# Mutating a minibinder against a bacterial PqqD family protein

The surface this binder covers runs across the target's β-strands, along an exposed strand edge and onto neighbouring helices and loops, mixing hydrophobic patches with charged side chains. The target is a bacterial PqqD family protein, and its partner is a 70-residue minibinder.

Target sequence: MKRNTDFMLREIAGEVVLVPTGQATQNFNGMITLNEVAAFIWKNLDEAGSKEKLVSMILDEFEVEEEIARRDVEGFVGALKEHGMVEES

Starting binder sequence: HKRPPKEDEFPYGLRYVGKRFLNPEEREKALAFLRKHRRKMRIIIRAVIEEFGEENKILKENLEEILRLL

None of these binders has been made or assayed, so every structure and every effect on binding is a prediction. Each variant is built on the running best, initially the starting design, and compared with it. Target residues are always labelled as such; all others belong to the binder.

## P5I and K40R

Problem: In predicted binding, is the P5I and K40R variant an improvement or a regression over the running best?

Solution: Neither; it performs on par and is set aside. Loop residue P5 only grazes target N35 and E36, whereas isoleucine rests against target V37, F62 and V64. Nearby, K2 trades its backbone hydrogen bond with target E63 for a bond to target L59. In helix 2, arginine keeps the salt bridge from position 40 to target E15, suggesting that either positive side chain serves.

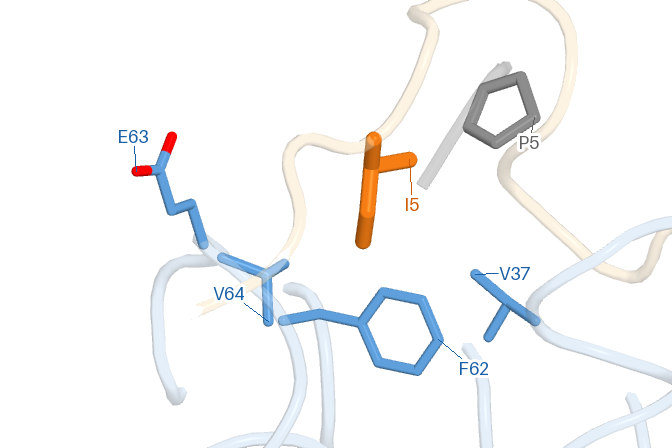
P5I beside target V37, F62 and V64, with the old binder laid onto the new pose, the old side chain gray, the new one orange and target residues blue. The close-ups each come from a single predicted structure, whose polar contacts are dashed; the discussion ignores those that don't recur across predictions.

## G13H and N56L

Problem: Could you tell me whether G13H with N56L improves this binder's predicted affinity?

Solution: No, computed affinity is steady, and neither loop mutation is kept. G13 makes a backbone hydrogen bond with target N35, while histidine finds no lasting contact. N56 skims target P20 and T25, and leucine settles against target T21. A loss and a gain may cancel, or both may matter little.

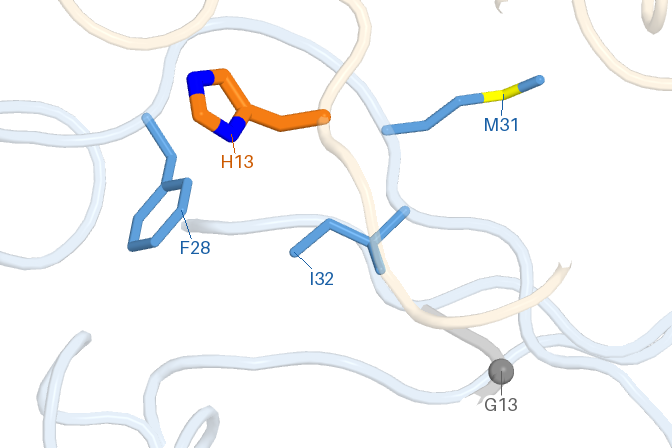
G13H with target F28, M31 and I32, the old binder laid onto the new pose.

## K19E

Problem: Is modelled binding lost with K19E?

Solution: No, it is predicted to be preserved, and the running best stands. The loop lysine has no stable partner, whereas glutamate touches target F28 and hydrogen-bonds to the backbone of target N29. Y16 meanwhile gives up its own bond to that backbone for one to target H83, so this looks like an exchange of contacts.

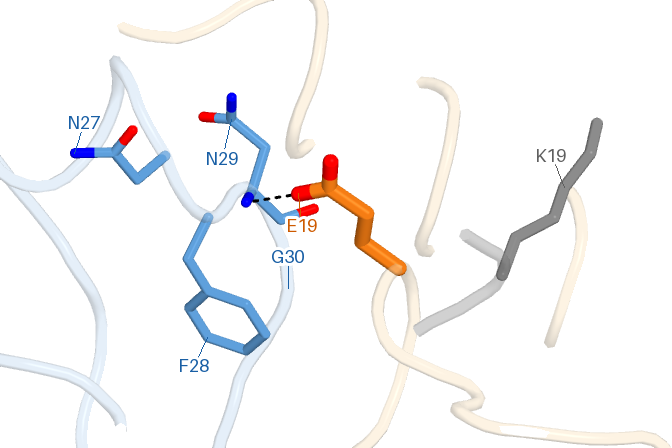
K19E near target F28, N29 and G30.

## R15K and I44H

Problem: Is binding expected to be worse or better with R15K and I44H?

Solution: Worse, so both are discarded. Strand position 15 pairs with target T33 through its backbone, with either side chain. In helix 2, I44 lies against target I12, E15 and M31. Histidine keeps those neighbours, reaches target V17 and hydrogen-bonds to the backbone of target I12. Burying a polar ring among mostly greasy groups may cost more than that bond repays, though R15K could also contribute.

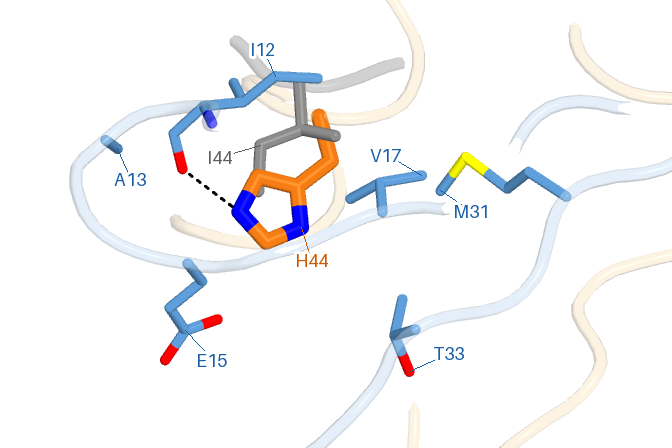
I44H among target I12, E15, V17 and M31.

## K2L and Y12F

Problem: Is there any predicted binding benefit from K2L with Y12F?

Solution: No benefit and no harm, and neither loop mutation is adopted. Position 2 swaps its backbone bond with target E63 for contact with target F62, while H1 slips away from both. Phenylalanine at 12 covers target G75 and F76 as tyrosine does, suggesting that the hydroxyl adds little.

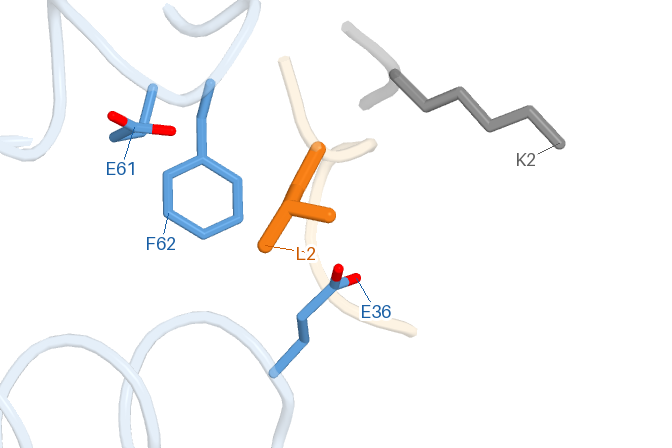
K2L near target E36, E61 and F62, the old binder laid onto the new pose.

## Y12F

Problem: If the binder carried Y12F alone, would its predicted binding get stronger?

Solution: No, it would be expected to stay about the same, so the running best is unchanged. Here phenylalanine does not maintain tyrosine's contact with target G75 and F76. Losing it without a clear penalty suggests that this ring contributes little overall.

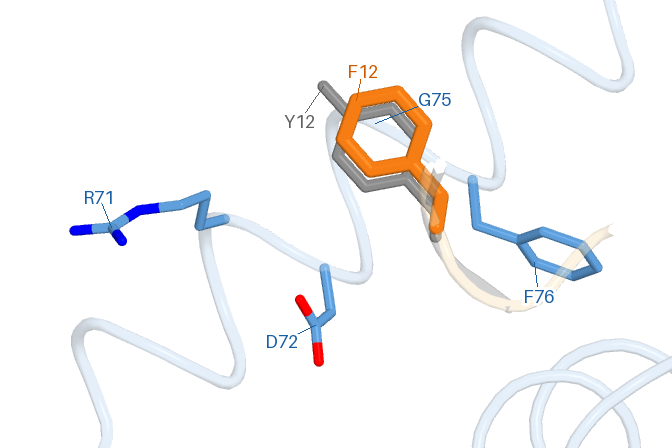
Y12F beside target D72, G75 and F76.

## E7L and Y12F

Problem: For modelled binding, is the E7L and Y12F variant an improvement or a regression?

Solution: Neither; it matches the running best and is not kept. Loop position 7 has no consistent target contact as glutamate or leucine, and either ring at 12 meets target G75 and F76. H1 loses contact with target F62 and E63, and K2 loses its backbone bond to the latter, at no evident cost.

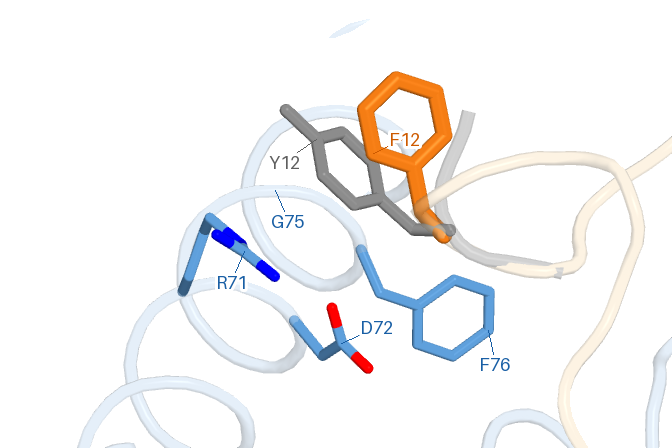
Y12F with target R71, D72, G75 and F76.

## R15Q and I44F

Problem: Could you say whether R15Q with I44F improves computed affinity?

Solution: No, predicted affinity drops sharply, and the pair is rejected. In the running best, R15 pairs with the backbone of target T33, and I44 fits against target I12, E15 and M31. The variant cannot be placed reliably on the target, so its contacts offer no explanation. Phenylalanine may be too bulky at 44, but its effect cannot be separated from that of R15Q.

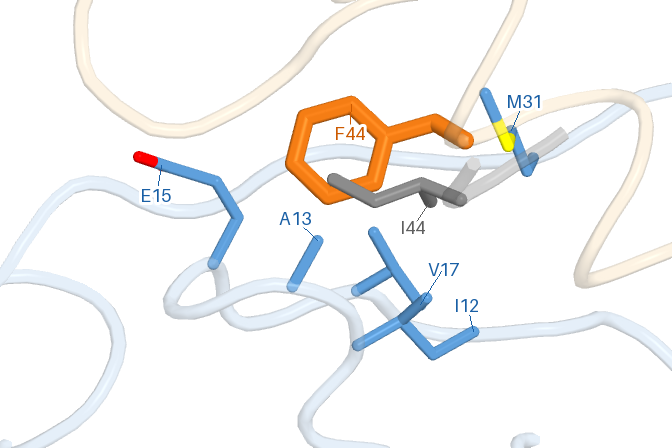
I44F with target I12, E15, V17 and M31.

## H1K and F52M

Problem: Is binding predicted to be lost with H1K and F52M?

Solution: Yes, modelled binding declines steeply, and neither is retained. At the N-terminus, lysine keeps histidine's contacts with target E61 to E63 and adds target L59 and D60. In helix 2, F52 spans target M8, R10, V19 and T21, of which methionine reaches only the first. Losing the broad, flat ring is the likelier cause, although it is not isolated here.

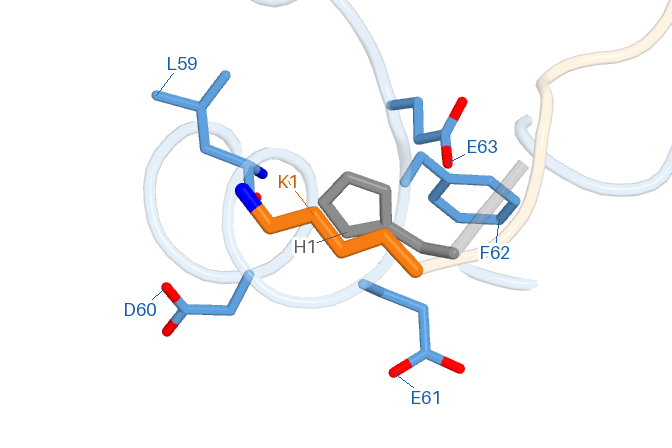
H1K alongside target residues L59 to E63.

## F52W and L59F

Problem: Is computed binding worse or better with F52W and L59F?

Solution: Far worse, so the running best stands. Tryptophan at 52 keeps target R10 and V19 but loses target M8 and T21, and E51 no longer lies against target R10. In helix 3, phenylalanine at 59 adds target V19 and P20 to leucine's contact with target G30. Two enlarged side chains now meet the same valine and may crowd the site.

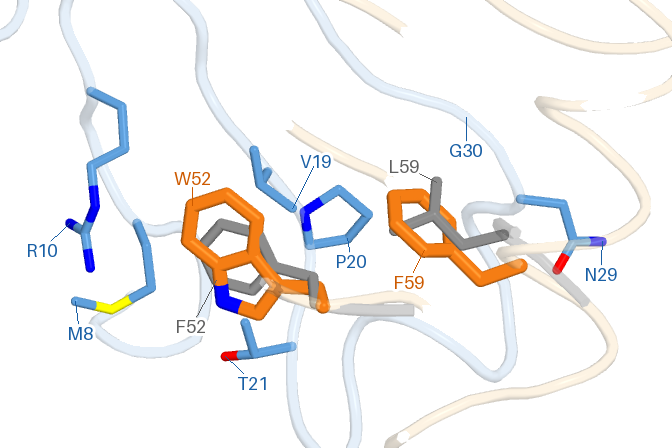
F52W and L59F around target M8, R10, V19, P20 and G30.

## P4Y and Y16F

Problem: Does any binding benefit come from P4Y with Y16F?

Solution: Yes, a predicted benefit, and this variant becomes the running best. Loop residue P4 touches only target V64. Tyrosine also reaches target V37, F62 and I68 and hydrogen-bonds to target D72, as suits a ring with a polar tip. On the strand, Y16F gives up hydrogen bonds to the backbone of target N29 and G30, keeps target F28 and gains target I32 and H83. Either mutation, or both, may help by burying more hydrophobic surface.

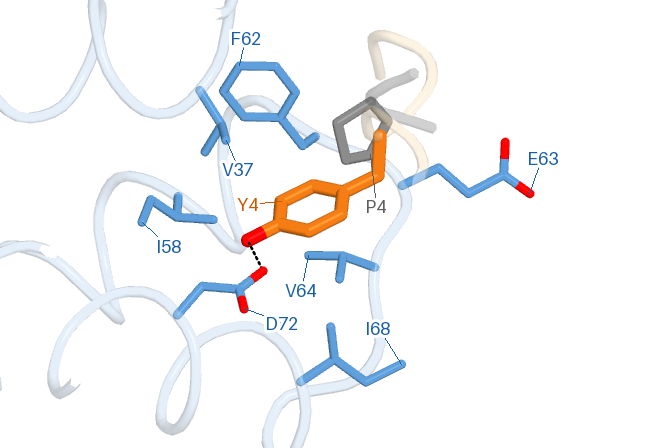
P4Y among target V37, F62, V64, I68 and D72.

## Y12G

Problem: If the running best carried Y12G, would its binding get stronger?

Solution: Yes, it is predicted to get stronger, and Y12G is carried forward with P4Y and Y16F. Glycine gives up tyrosine's contact with target G75 and F76 and has no steady contact of its own. However, F10 now meets target E15, and P11 meets target T33 and L34. Removing the ring, which Y12F does not do, plausibly frees the loop to settle these neighbours onto the target.

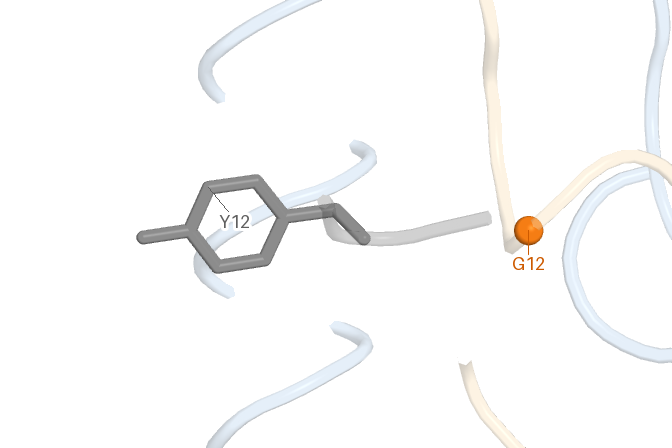
Y12G, with the old binder laid onto the new pose and no target residue near enough to draw.

## K19E alongside F16

Problem: With phenylalanine now at 16, is K19E a predicted improvement or a regression in binding?

Solution: Neither; it performs on par, and lysine stays. K19 only brushes target F28 and H83, while glutamate leans on the first and hydrogen-bonds to the second. As before, its new contacts bring no clear gain, perhaps because water competes well for this charged side chain.

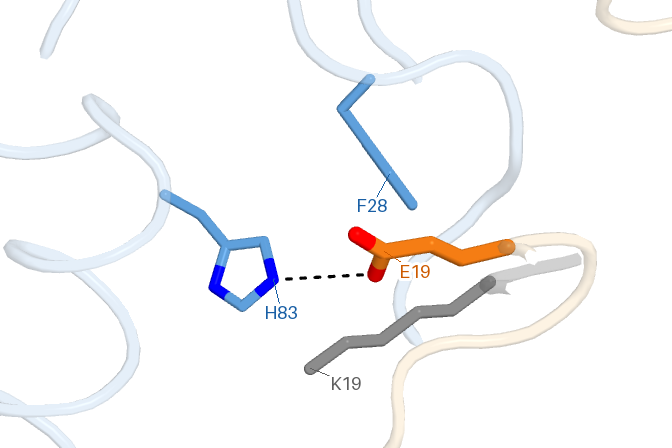
K19E beside target F28 and H83.

## F16N

Problem: Would you tell me whether F16N improves predicted affinity?

Solution: No, computed affinity falls greatly, so phenylalanine stays. Its ring nestles among target F28, I32, H83 and M85, whereas small, polar asparagine reaches only target F28. Neighbouring R15 also loses a hydrogen bond to target T33. With just one mutation involved, this is good evidence that the site favors a large hydrophobic side chain, which may also steady the strand.

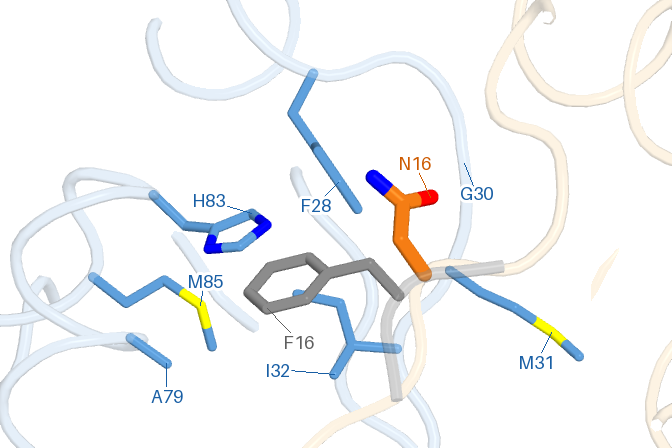
F16N among target F28, I32, H83 and M85.

## F10L and F52M

Problem: Is modelled binding lost with F10L and F52M?

Solution: Yes, predicted binding declines heavily, and both are dropped. Leucine at loop position 10 leaves target E15 and scarcely reaches target N35, while P11 loses target T33 to N35. Methionine at 52 keeps target V19 but loses target M8 and R10. Both F52M variants fare badly, which casts suspicion on it, though the disturbed loop may share the blame.

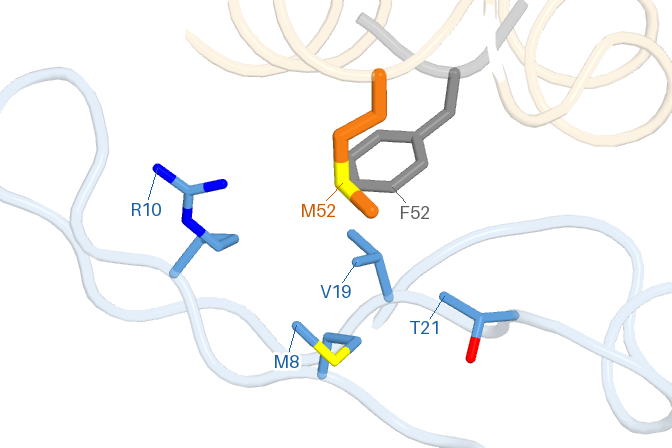
F52M facing target M8, R10, V19 and T21.

## K19I and F52S

Problem: Is predicted binding worse or better with K19I and F52S?

Solution: Much worse, and neither is kept. Isoleucine at 19 loses lysine's faint contact with target F28 and H83. Serine at 52 abandons target M8, R10 and V19 altogether, and F10 and P11 also lose contacts. Since position 19 tolerates a charge reversal, the likelier cause is that serine is too short and polar to replace the ring.

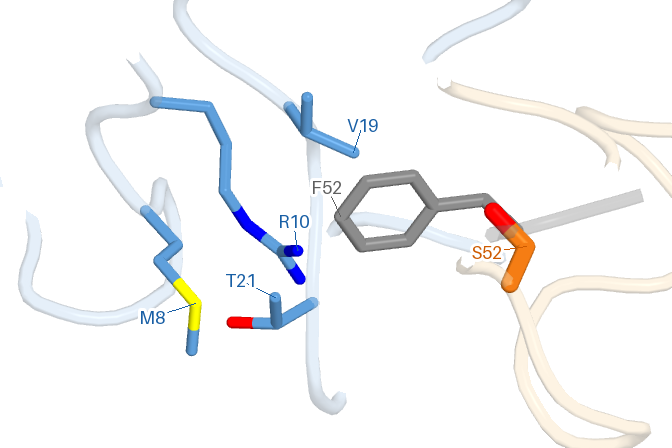
F52S opposite target M8, R10, V19 and T21.

## K2A and L63F

Problem: Is any binding benefit expected from K2A with L63F?

Solution: None. The pair is a serious predicted liability and is discarded. Alanine keeps the backbone bonds at position 2 but loses lysine's salt bridges to target E36 and E61. In helix 3, phenylalanine adds target G30 to leucine's contact with target M31. Elsewhere, G13 loses its bond to target N35. Lost charge or added bulk could be responsible; the earlier tolerance of K2L does not settle it, because the starting design lacks those salt bridges.

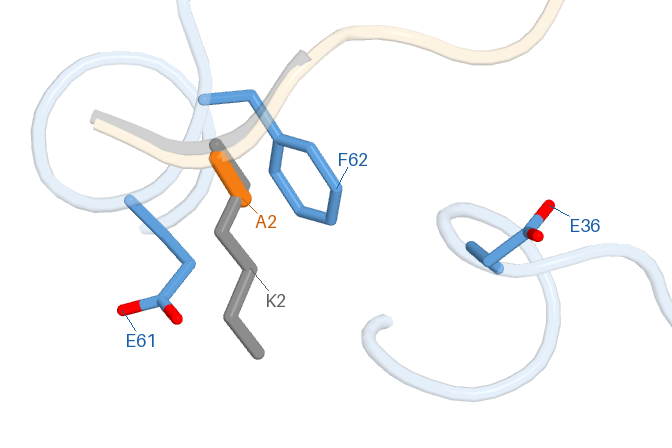
K2A near target E36, E61 and F62.

## I58E

Problem: If the binder carried I58E, would its computed binding get stronger?

Solution: No, it is predicted to stay about the same, and isoleucine remains. Both side chains lie against target N29 from helix 3. That polar neighbour probably leaves the position open to water, so a charge is tolerated.

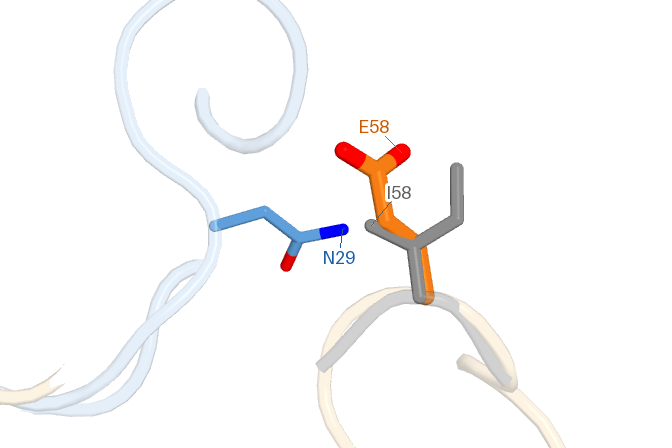
I58E next to target N29.

## The resulting design

The overall best carries P4Y, Y12G and Y16F, and its predicted binding is far better than that of the starting design.

Final binder sequence: HKRYPKEDEFPGGLRFVGKRFLNPEEREKALAFLRKHRRKMRIIIRAVIEEFGEENKILKENLEEILRLL

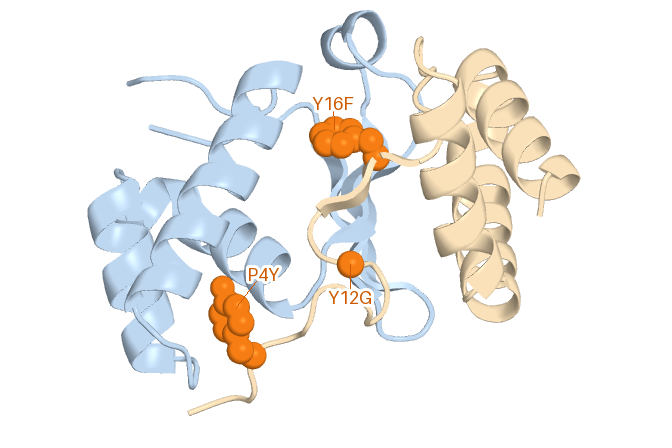
The whole final complex, with the target pale blue, the binder pale orange and side chains that differ from the start as orange spheres.

## What this target wants from a binder

The predictions favor a binder that pairs its backbone with the target's strand edge, with G13, R15 and V17 bonding to target N35, T33 and M31, and sets hydrophobic side chains around that pairing. The best-supported anchor is an aromatic ring at 16, against target F28, I32, H83 and M85. Phenylalanine also appears preferred at 52, over target M8, R10 and V19: every replacement fares far worse, though each comes with a second mutation. With the same caveat, position 44 favors aliphatic isoleucine over histidine or phenylalanine.

In the N-terminal loop, the predictions favor glycine at 12 and, together with F16, tyrosine at 4 reaching target D72. The modelled interface also pairs opposite charges: K2 with target E36 and E61, K40 with target E15, and E51 with target R10. Positions 19 and 58 accept glutamate without a gain.

The predictions argue against small polar residues at the aromatic anchors, against enlarging 52 and 59 together, and against combining charge loss at 2 with extra bulk at 63. Added contacts alone are a poor guide, since several variants gain them without predicted benefit, while removing the side chain at 12 helps.